User: The target is the uncharacterized protein MJ0123 from Methanocaldococcus jannaschii, possibly just one domain of it: MKINENKKDIKDIVNEILISLNINESINIEIKPMKQKIASFSFKTKTLRLNKYVVENFDEELLHYIILHELIHFKIKSINHGIKFENELRNYFSKNECDEIELKIIQKLI

The starting binder is an antibody Fv: VH: EVQLVQSGAEVKKPGESLKISCKGSGYTFTKSRIGWVRQMPGKGLEWMGIINPSSSVTRYSPSFQGQVTISADKSISTAYLQWSSLKASDTAMYYCARNQNRVEFGIYFDYWGQGTLVTVSS VL: QSVLTQPPSVSGAPGQRVTISCTGSSSNIGAGLFVHWYQQLPGTAPKLLIYGNNQRPSGVPDRFSGSKSGTSASLAITGLQSEDEADYYCQSVDVISDDYVFGGGTKLTVL

What is the site like?

Model: It is mostly helical, and includes Ile19 and Ser20, then Glu60, Glu61 and His64, and a stretch from Asn87 to Lys104 with a short loop at Phe93 and Ser94. Numbering is sequential along each chain, and antibody residues are always marked heavy or light. Every structure and binding effect here is computed, not measured.

User: The first step combines heavy Val103Pro in CDR-H3 and light Leu33Gln in CDR-L1. What happens?

Model: The pair is predicted to strengthen binding, and becomes the reference, the design that further swaps build on and are compared with. The starting antibody cannot be placed reliably on the target. Now light Gln33 hydrogen-bonds to the backbone of target Asn87 and Asn91, while heavy Pro103 grazes His64 and Tyr92. Proline may stiffen its loop, but either swap could be responsible.

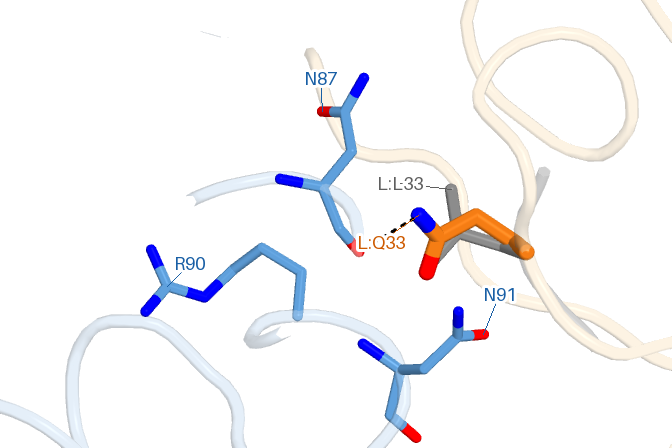
Light Leu33Gln by target Asn87, Arg90 and Asn91, with the old side chain gray, the new one orange and target residues blue. Throughout, dashed lines are the polar contacts of just the one model drawn; the description keeps to bonds found in a majority of the models.

User: What about heavy Phe105Pro with light Ala31Ser and Phe34Leu?

Model: They are predicted to weaken binding. Heavy Pro105 lies against target Ser20 and Tyr92 but misses Ile19, which phenylalanine reaches. Light Leu34 keeps Asn91 and loses Tyr92. Light Ser31 adds packing on Asn87, perhaps too little to replace two aromatic rings.

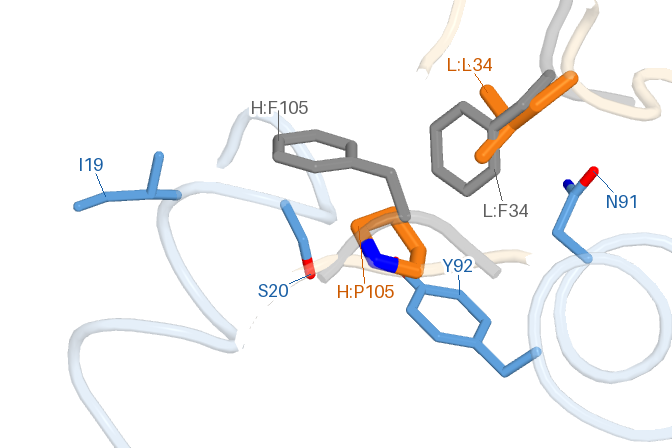
Heavy Phe105Pro and light Phe34Leu with target Ile19, Ser20, Asn91 and Tyr92.

User: And heavy Thr28Leu and Asn52Arg with light Ala31Ser?

Model: This step is predicted to be harmless but no help, so the reference stays. Heavy Arg52 in CDR-H2 turns a faint contact into salt bridges with target Glu61 and Glu97. However, heavy Arg33 loses its own bridge to Glu61, and heavy Leu28 cannot make threonine's hydrogen bond to Asn6. Gains and losses may cancel.

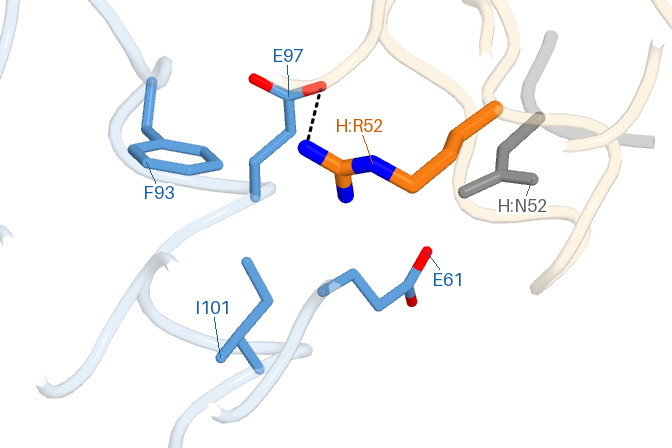
Heavy Asn52Arg with target Glu61, Phe93, Glu97 and Ile101.

User: How do heavy Arg59Leu and Gly106Thr fare with light Val93Lys?

Model: They are predicted to be very harmful, leaving no dependable model of the complex. All three original residues only brush the target, so their contacts do not explain it. Possibly CDR-H3 needs glycine's flexibility, or target Arg90 repels the new lysine.

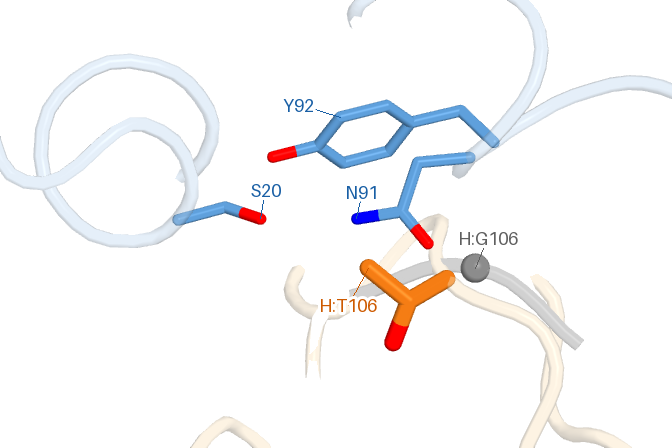
Heavy Gly106Thr with target Ser20, Asn91 and Tyr92.

User: What do heavy Val57Asn and light Val93Tyr do?

Model: Together they are predicted to weaken binding. Heavy Asn57 rests on target Glu100 as valine does, and light Tyr93 in CDR-L3 gains packing on Arg90 and Ser94. Yet light Gln33 loses its hydrogen bonds to Asn87 and Asn91, so the bulky ring may disturb the neighbouring loop.

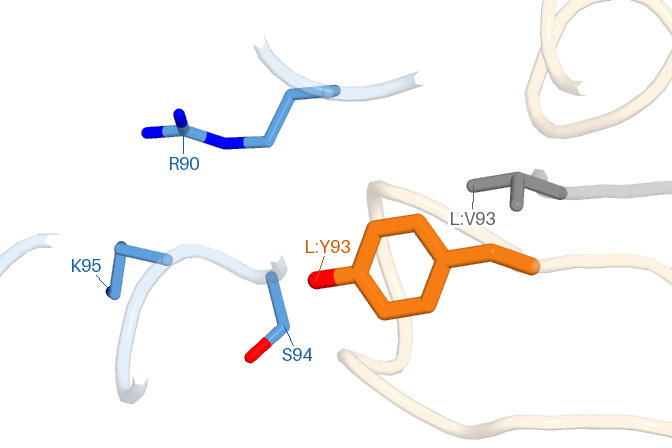
Light Val93Tyr with target Arg90, Ser94 and Lys95.

User: What about heavy Thr28Leu with heavy Phe105Gln?

Model: That combination is predicted to be harmful. Heavy Leu28 has no lasting contact in place of the hydrogen bond to target Asn6, and heavy Gln105 only skims Ile19 and Ser20. A flexible polar side chain probably covers isoleucine less well than a ring, though neither swap is isolated.

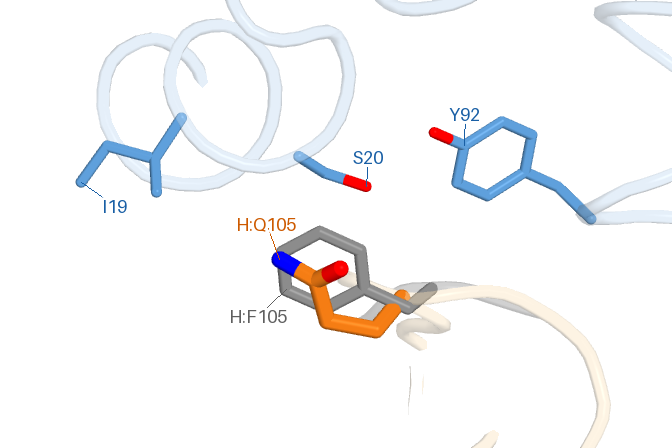
Heavy Phe105Gln with target Ile19, Ser20 and Tyr92.

User: And heavy Lys31Arg and Phe105Tyr with light Gln33Lys?

Model: These are predicted to weaken binding sharply. In the reference, heavy Lys31 pairs with target Glu60, heavy Phe105 covers Ile19, and light Gln33 holds Asn87 and Asn91. The variant has no reliable placement, so contacts cannot show which swap is at fault.

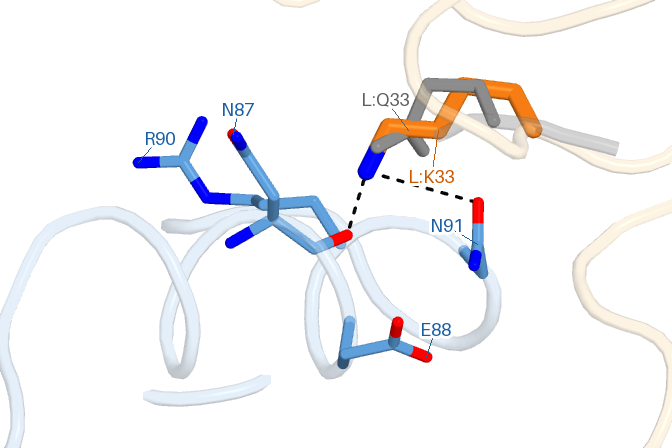
Light Gln33Lys with target Asn87, Glu88, Arg90 and Asn91.

User: What comes of heavy Val57Ser and Pro103Val with light Val95Ile?

Model: Predicted binding is about unchanged, and the swaps are not kept. Heavy Ser57 trades packing on target Glu100 for a hydrogen bond, heavy Val103 bonds to His64 through its backbone, and light Ile95 stays against Arg90. Proline therefore seems dispensable in this setting.

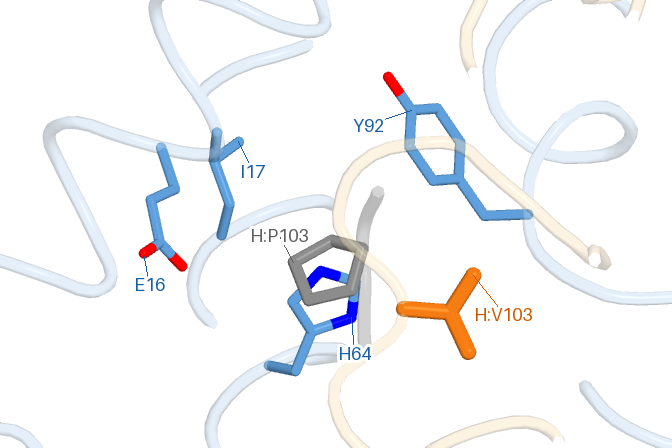
Heavy Pro103Val with target Glu16, Ile17, His64 and Tyr92.

User: How about heavy Arg102His with light Gln33Asn and Phe34Val?

Model: The set is predicted to be severely harmful, with no trustworthy binding arrangement. It removes the arginine paired with target Glu60, shortens the amide reaching Asn87 and Asn91, and takes the ring off Asn91 and Tyr92. Loosening two parts of the interface at once may be too much.

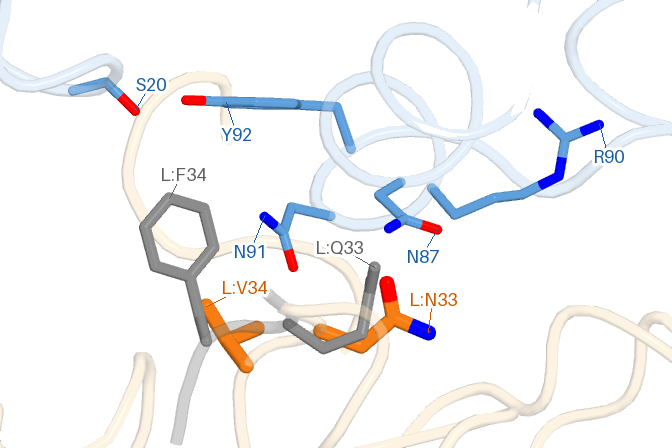
Light Gln33Asn and Phe34Val with target Asn87, Arg90, Asn91 and Tyr92.

User: What about heavy Pro103Lys and light Gln33Lys?

Model: They are predicted to be harmless, without displacing the reference. Heavy Lys103 reaches further than proline, lying along target Tyr92 and Phe93 and forming a salt bridge with Glu97. Light Lys33 still hydrogen-bonds to Asn87 and Asn91. The backbones of light Gly32 and light Phe34 lose their bonds to Asn91, which may offset the gain.

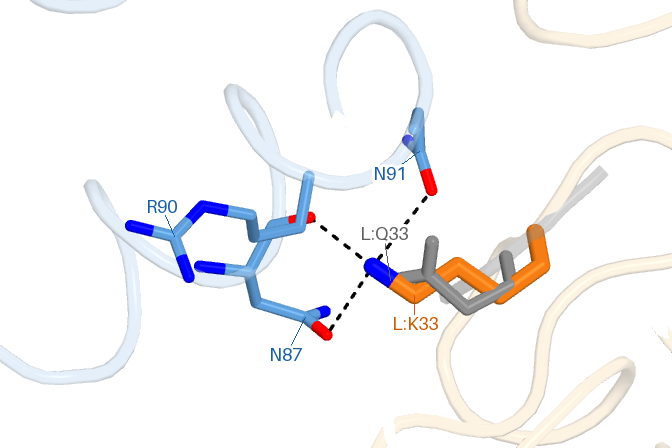
Light Gln33Lys with target Asn87, Arg90 and Asn91.

User: And heavy Lys31Arg and Pro103Lys with light Gln33Leu?

Model: This step is predicted to strengthen binding greatly, and all three swaps enter the reference. Heavy Arg31 in CDR-H1 keeps the salt bridge to target Glu60 but leaves Asn6. Heavy Lys103 again reaches Tyr92, Phe93 and Glu97. Light Leu33 gives up glutamine's hydrogen bonds and simply rests on Asn91.

The previous step also has heavy Lys103, so that swap does not ensure a gain. This time the light backbone keeps its bonds to Asn91, which may let the new contacts pay off.

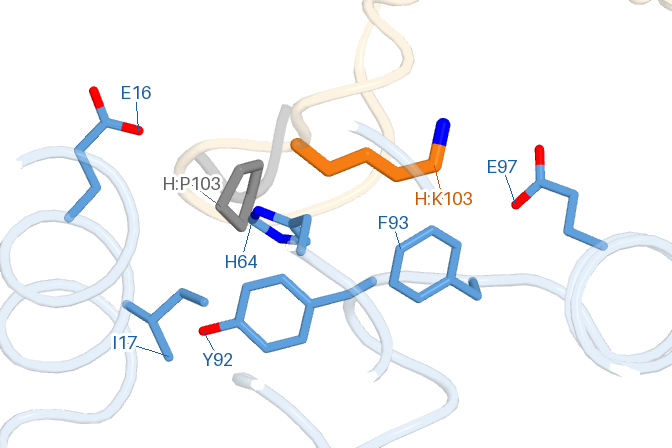
Heavy Pro103Lys with target His64, Tyr92, Phe93 and Glu97.

User: What do light Ala31Leu and Leu33Arg do?

Model: They are predicted to weaken binding. Light Leu31 sits more closely on target Asn87, and light Arg33 adds hydrogen bonds to Asn87 and Asn91, but brings its positive charge near Arg90. Meanwhile heavy Phe105 leaves Ile19, and heavy Ile107 loses its backbone bond to Asn91. Repulsion and a shifted CDR-H3 may outweigh the added bonds.

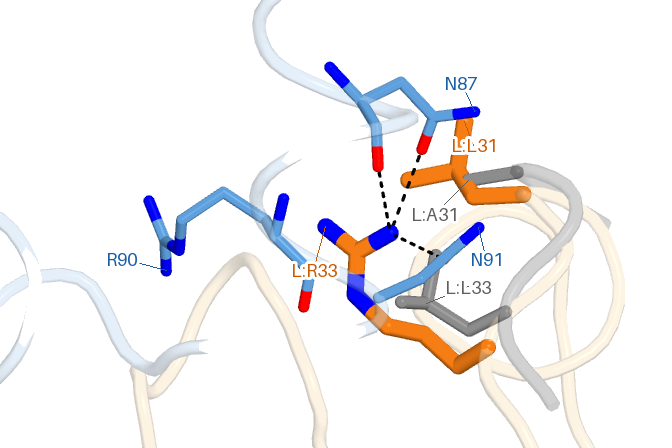
Light Leu33Arg and Ala31Leu with target Asn87, Arg90 and Asn91.

User: How do heavy Asn99Arg, Lys103Pro and Ile107Arg fare, all in CDR-H3?

Model: The trio is predicted to be helpful and is carried into the reference. Heavy Arg99 forms a salt bridge with target Glu97, which asparagine hardly reaches, taking over from the departing lysine. Heavy Pro103 nestles against His64, Tyr92 and Phe93. Heavy Arg107 retains isoleucine's backbone bond to Asn91 and its packing on Tyr92 and Phe93, and adds a bond to the backbone of Arg90. Arginine's long stem and polar tip plausibly suit both jobs, though no swap can be credited alone.

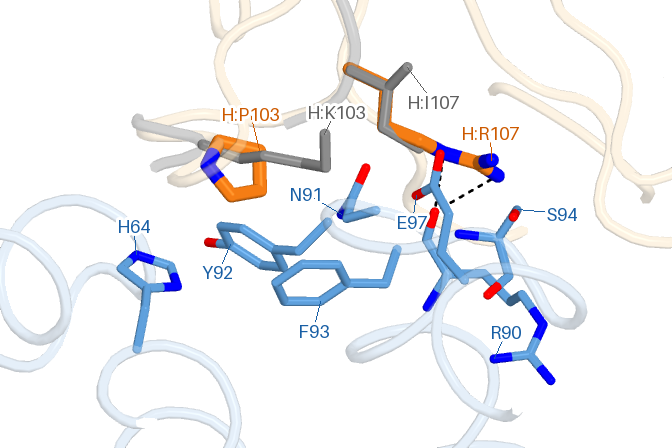
Heavy Ile107Arg and Lys103Pro with target His64, Arg90, Asn91, Tyr92, Phe93 and Glu97.

User: What about heavy Asn101His and Pro103Ile with light Gly32Tyr?

Model: These are predicted to be harmful. Heavy His101 contacts target Glu60 instead of Glu61, heavy Ile103 extends its packing to Ile17 and Leu68, and light Tyr32 keeps the backbone bond to Asn91. Light Leu33 slips off Arg90, but the contacts offer no clear explanation.

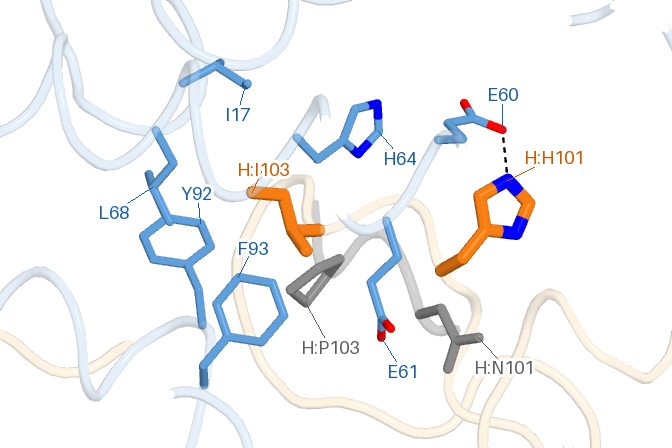
Heavy Pro103Ile and Asn101His with target Ile17, Glu60, Glu61, His64 and Leu68.

User: And heavy Pro103Lys and Phe105Tyr with light Val95Ala?

Model: Little change in binding is predicted, so the reference stands. Heavy Lys103 now only brushes target His64 and Tyr92 and makes no bridge to Glu97, perhaps because heavy Arg99 holds it. Heavy Tyr105 preserves the ring's packing and bonds to the backbone of Ile19. Light Ala95 exchanges packing on Arg90 for a backbone bond to target Lys95.

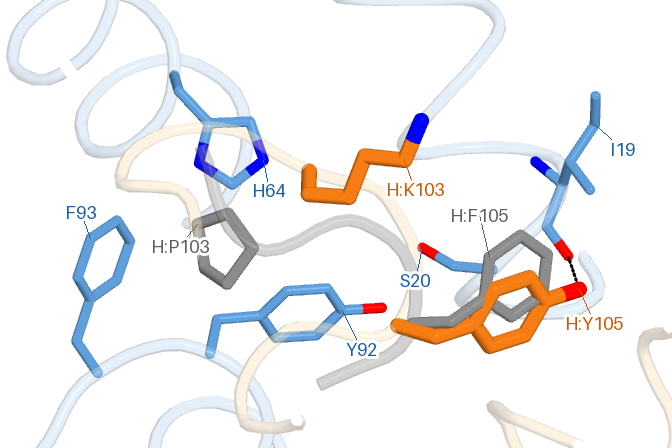
Heavy Phe105Tyr and Pro103Lys with target Ile19, Ser20, His64, Tyr92 and Phe93.

User: What comes of heavy Arg102Gly with heavy Phe105Tyr?

Model: The pair is predicted to be harmless, with no gain to keep. Glycine gives up salt bridges to target Glu16 and Glu60, but also removes a positive charge near Lys8 and bonds to His64 through its backbone, possibly an even trade. Heavy Tyr105 still covers Ile19 and Ser20.

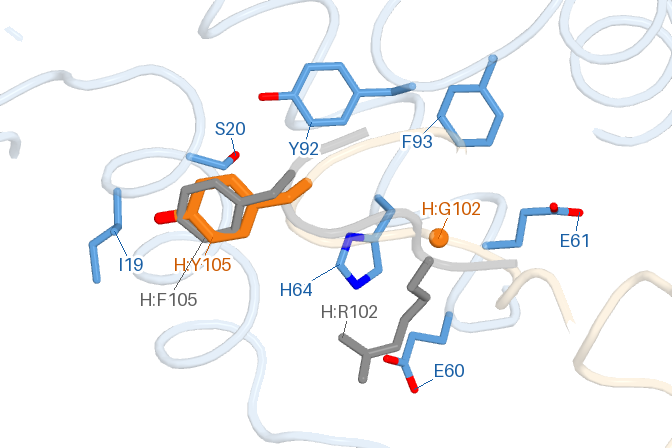
Heavy Arg102Gly and Phe105Tyr with target Ile19, Ser20, Glu60 and His64.

User: How about heavy Arg31Lys with light Leu33Gln and Asn53Asp?

Model: Binding is predicted to stay about level, and the reference is retained. Heavy Lys31 loses the bridge to target Glu60, light Gln33 regains its bonds to Asn87 and Asn91, and light position 53 makes no steady contact either way. Two swaps from the earlier large gain are undone here without evident cost, so their value may depend on their surroundings.

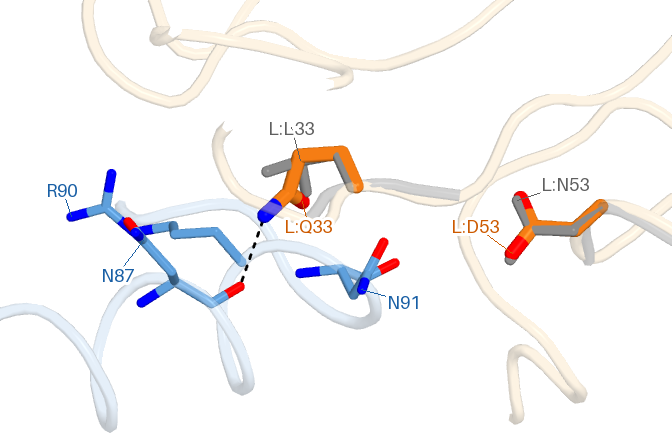
Light Leu33Gln and Asn53Asp with target Asn87, Arg90 and Asn91.

User: What do heavy Ser54Asp and light Gly32Gln do?

Model: They are predicted to be neutral and are not adopted. Heavy Asp54, like serine, scarcely meets target Lys104 and forms no salt bridge. Light Gln32 keeps glycine's bond to Asn91, which uses the backbone rather than a side chain.

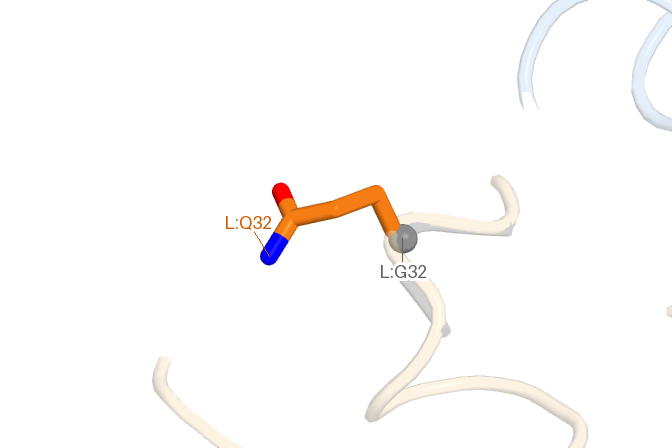
Light Gly32Gln, with no target residue near enough to be drawn.

User: Which design comes out best overall?

Model: It is the reference carrying heavy Lys31Arg, Asn99Arg, Val103Pro and Ile107Arg, with the light chain back at its starting sequence. It is predicted to bind far more strongly than the start, through a confidently modelled interface: VH: EVQLVQSGAEVKKPGESLKISCKGSGYTFTRSRIGWVRQMPGKGLEWMGIINPSSSVTRYSPSFQGQVTISADKSISTAYLQWSSLKASDTAMYYCARRQNRPEFGRYFDYWGQGTLVTVSS VL: QSVLTQPPSVSGAPGQRVTISCTGSSSNIGAGLFVHWYQQLPGTAPKLLIYGNNQRPSGVPDRFSGSKSGTSASLAITGLQSEDEADYYCQSVDVISDDYVFGGGTKLTVL

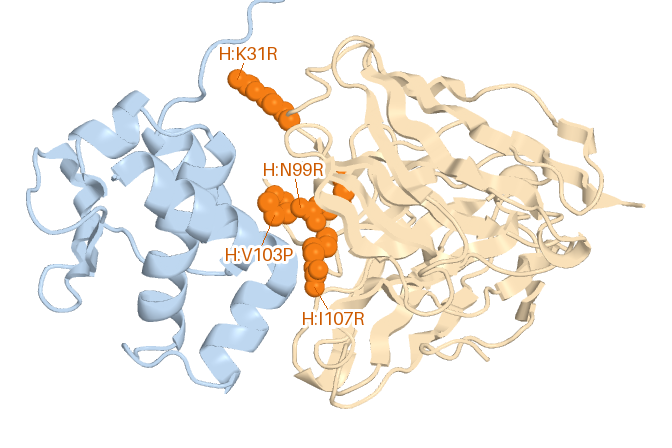
The whole final complex, with the target pale blue, the binder pale orange and side chains that differ from the start as orange spheres.

User: What does this target want from a binder?

Model: The predictions favor positive charge facing its glutamates: heavy Arg31 at Glu60, heavy Arg33 at Glu61, Glu97 and Glu100, and heavy Arg99 at Glu97. Polar heavy Asn52 and heavy Ser55 add hydrogen bonds to Glu100. More charge is not automatically better, since steps adding heavy Arg52 or replacing heavy Arg102 with glycine come out level.

They also favor covering target Tyr92 and Phe93 with heavy Pro103 and heavy Arg107, although heavy position 103 accepts valine or lysine in some settings. An aromatic ring at heavy position 105 suits Ile19 and Ser20. Target Asn91 takes backbone hydrogen bonds from light Gly32, light Phe34 and heavy Arg107, with leucine or glutamine alongside at light position 33.

The predictions disfavor combinations that remove the ring from heavy Phe105 or light Phe34, put arginine at light position 33 beside target Arg90, or enlarge light Val93 or heavy Gly106. Because the swaps come in groups, these preferences are inferences, and added contacts seem most useful when the existing ones around Asn91 survive.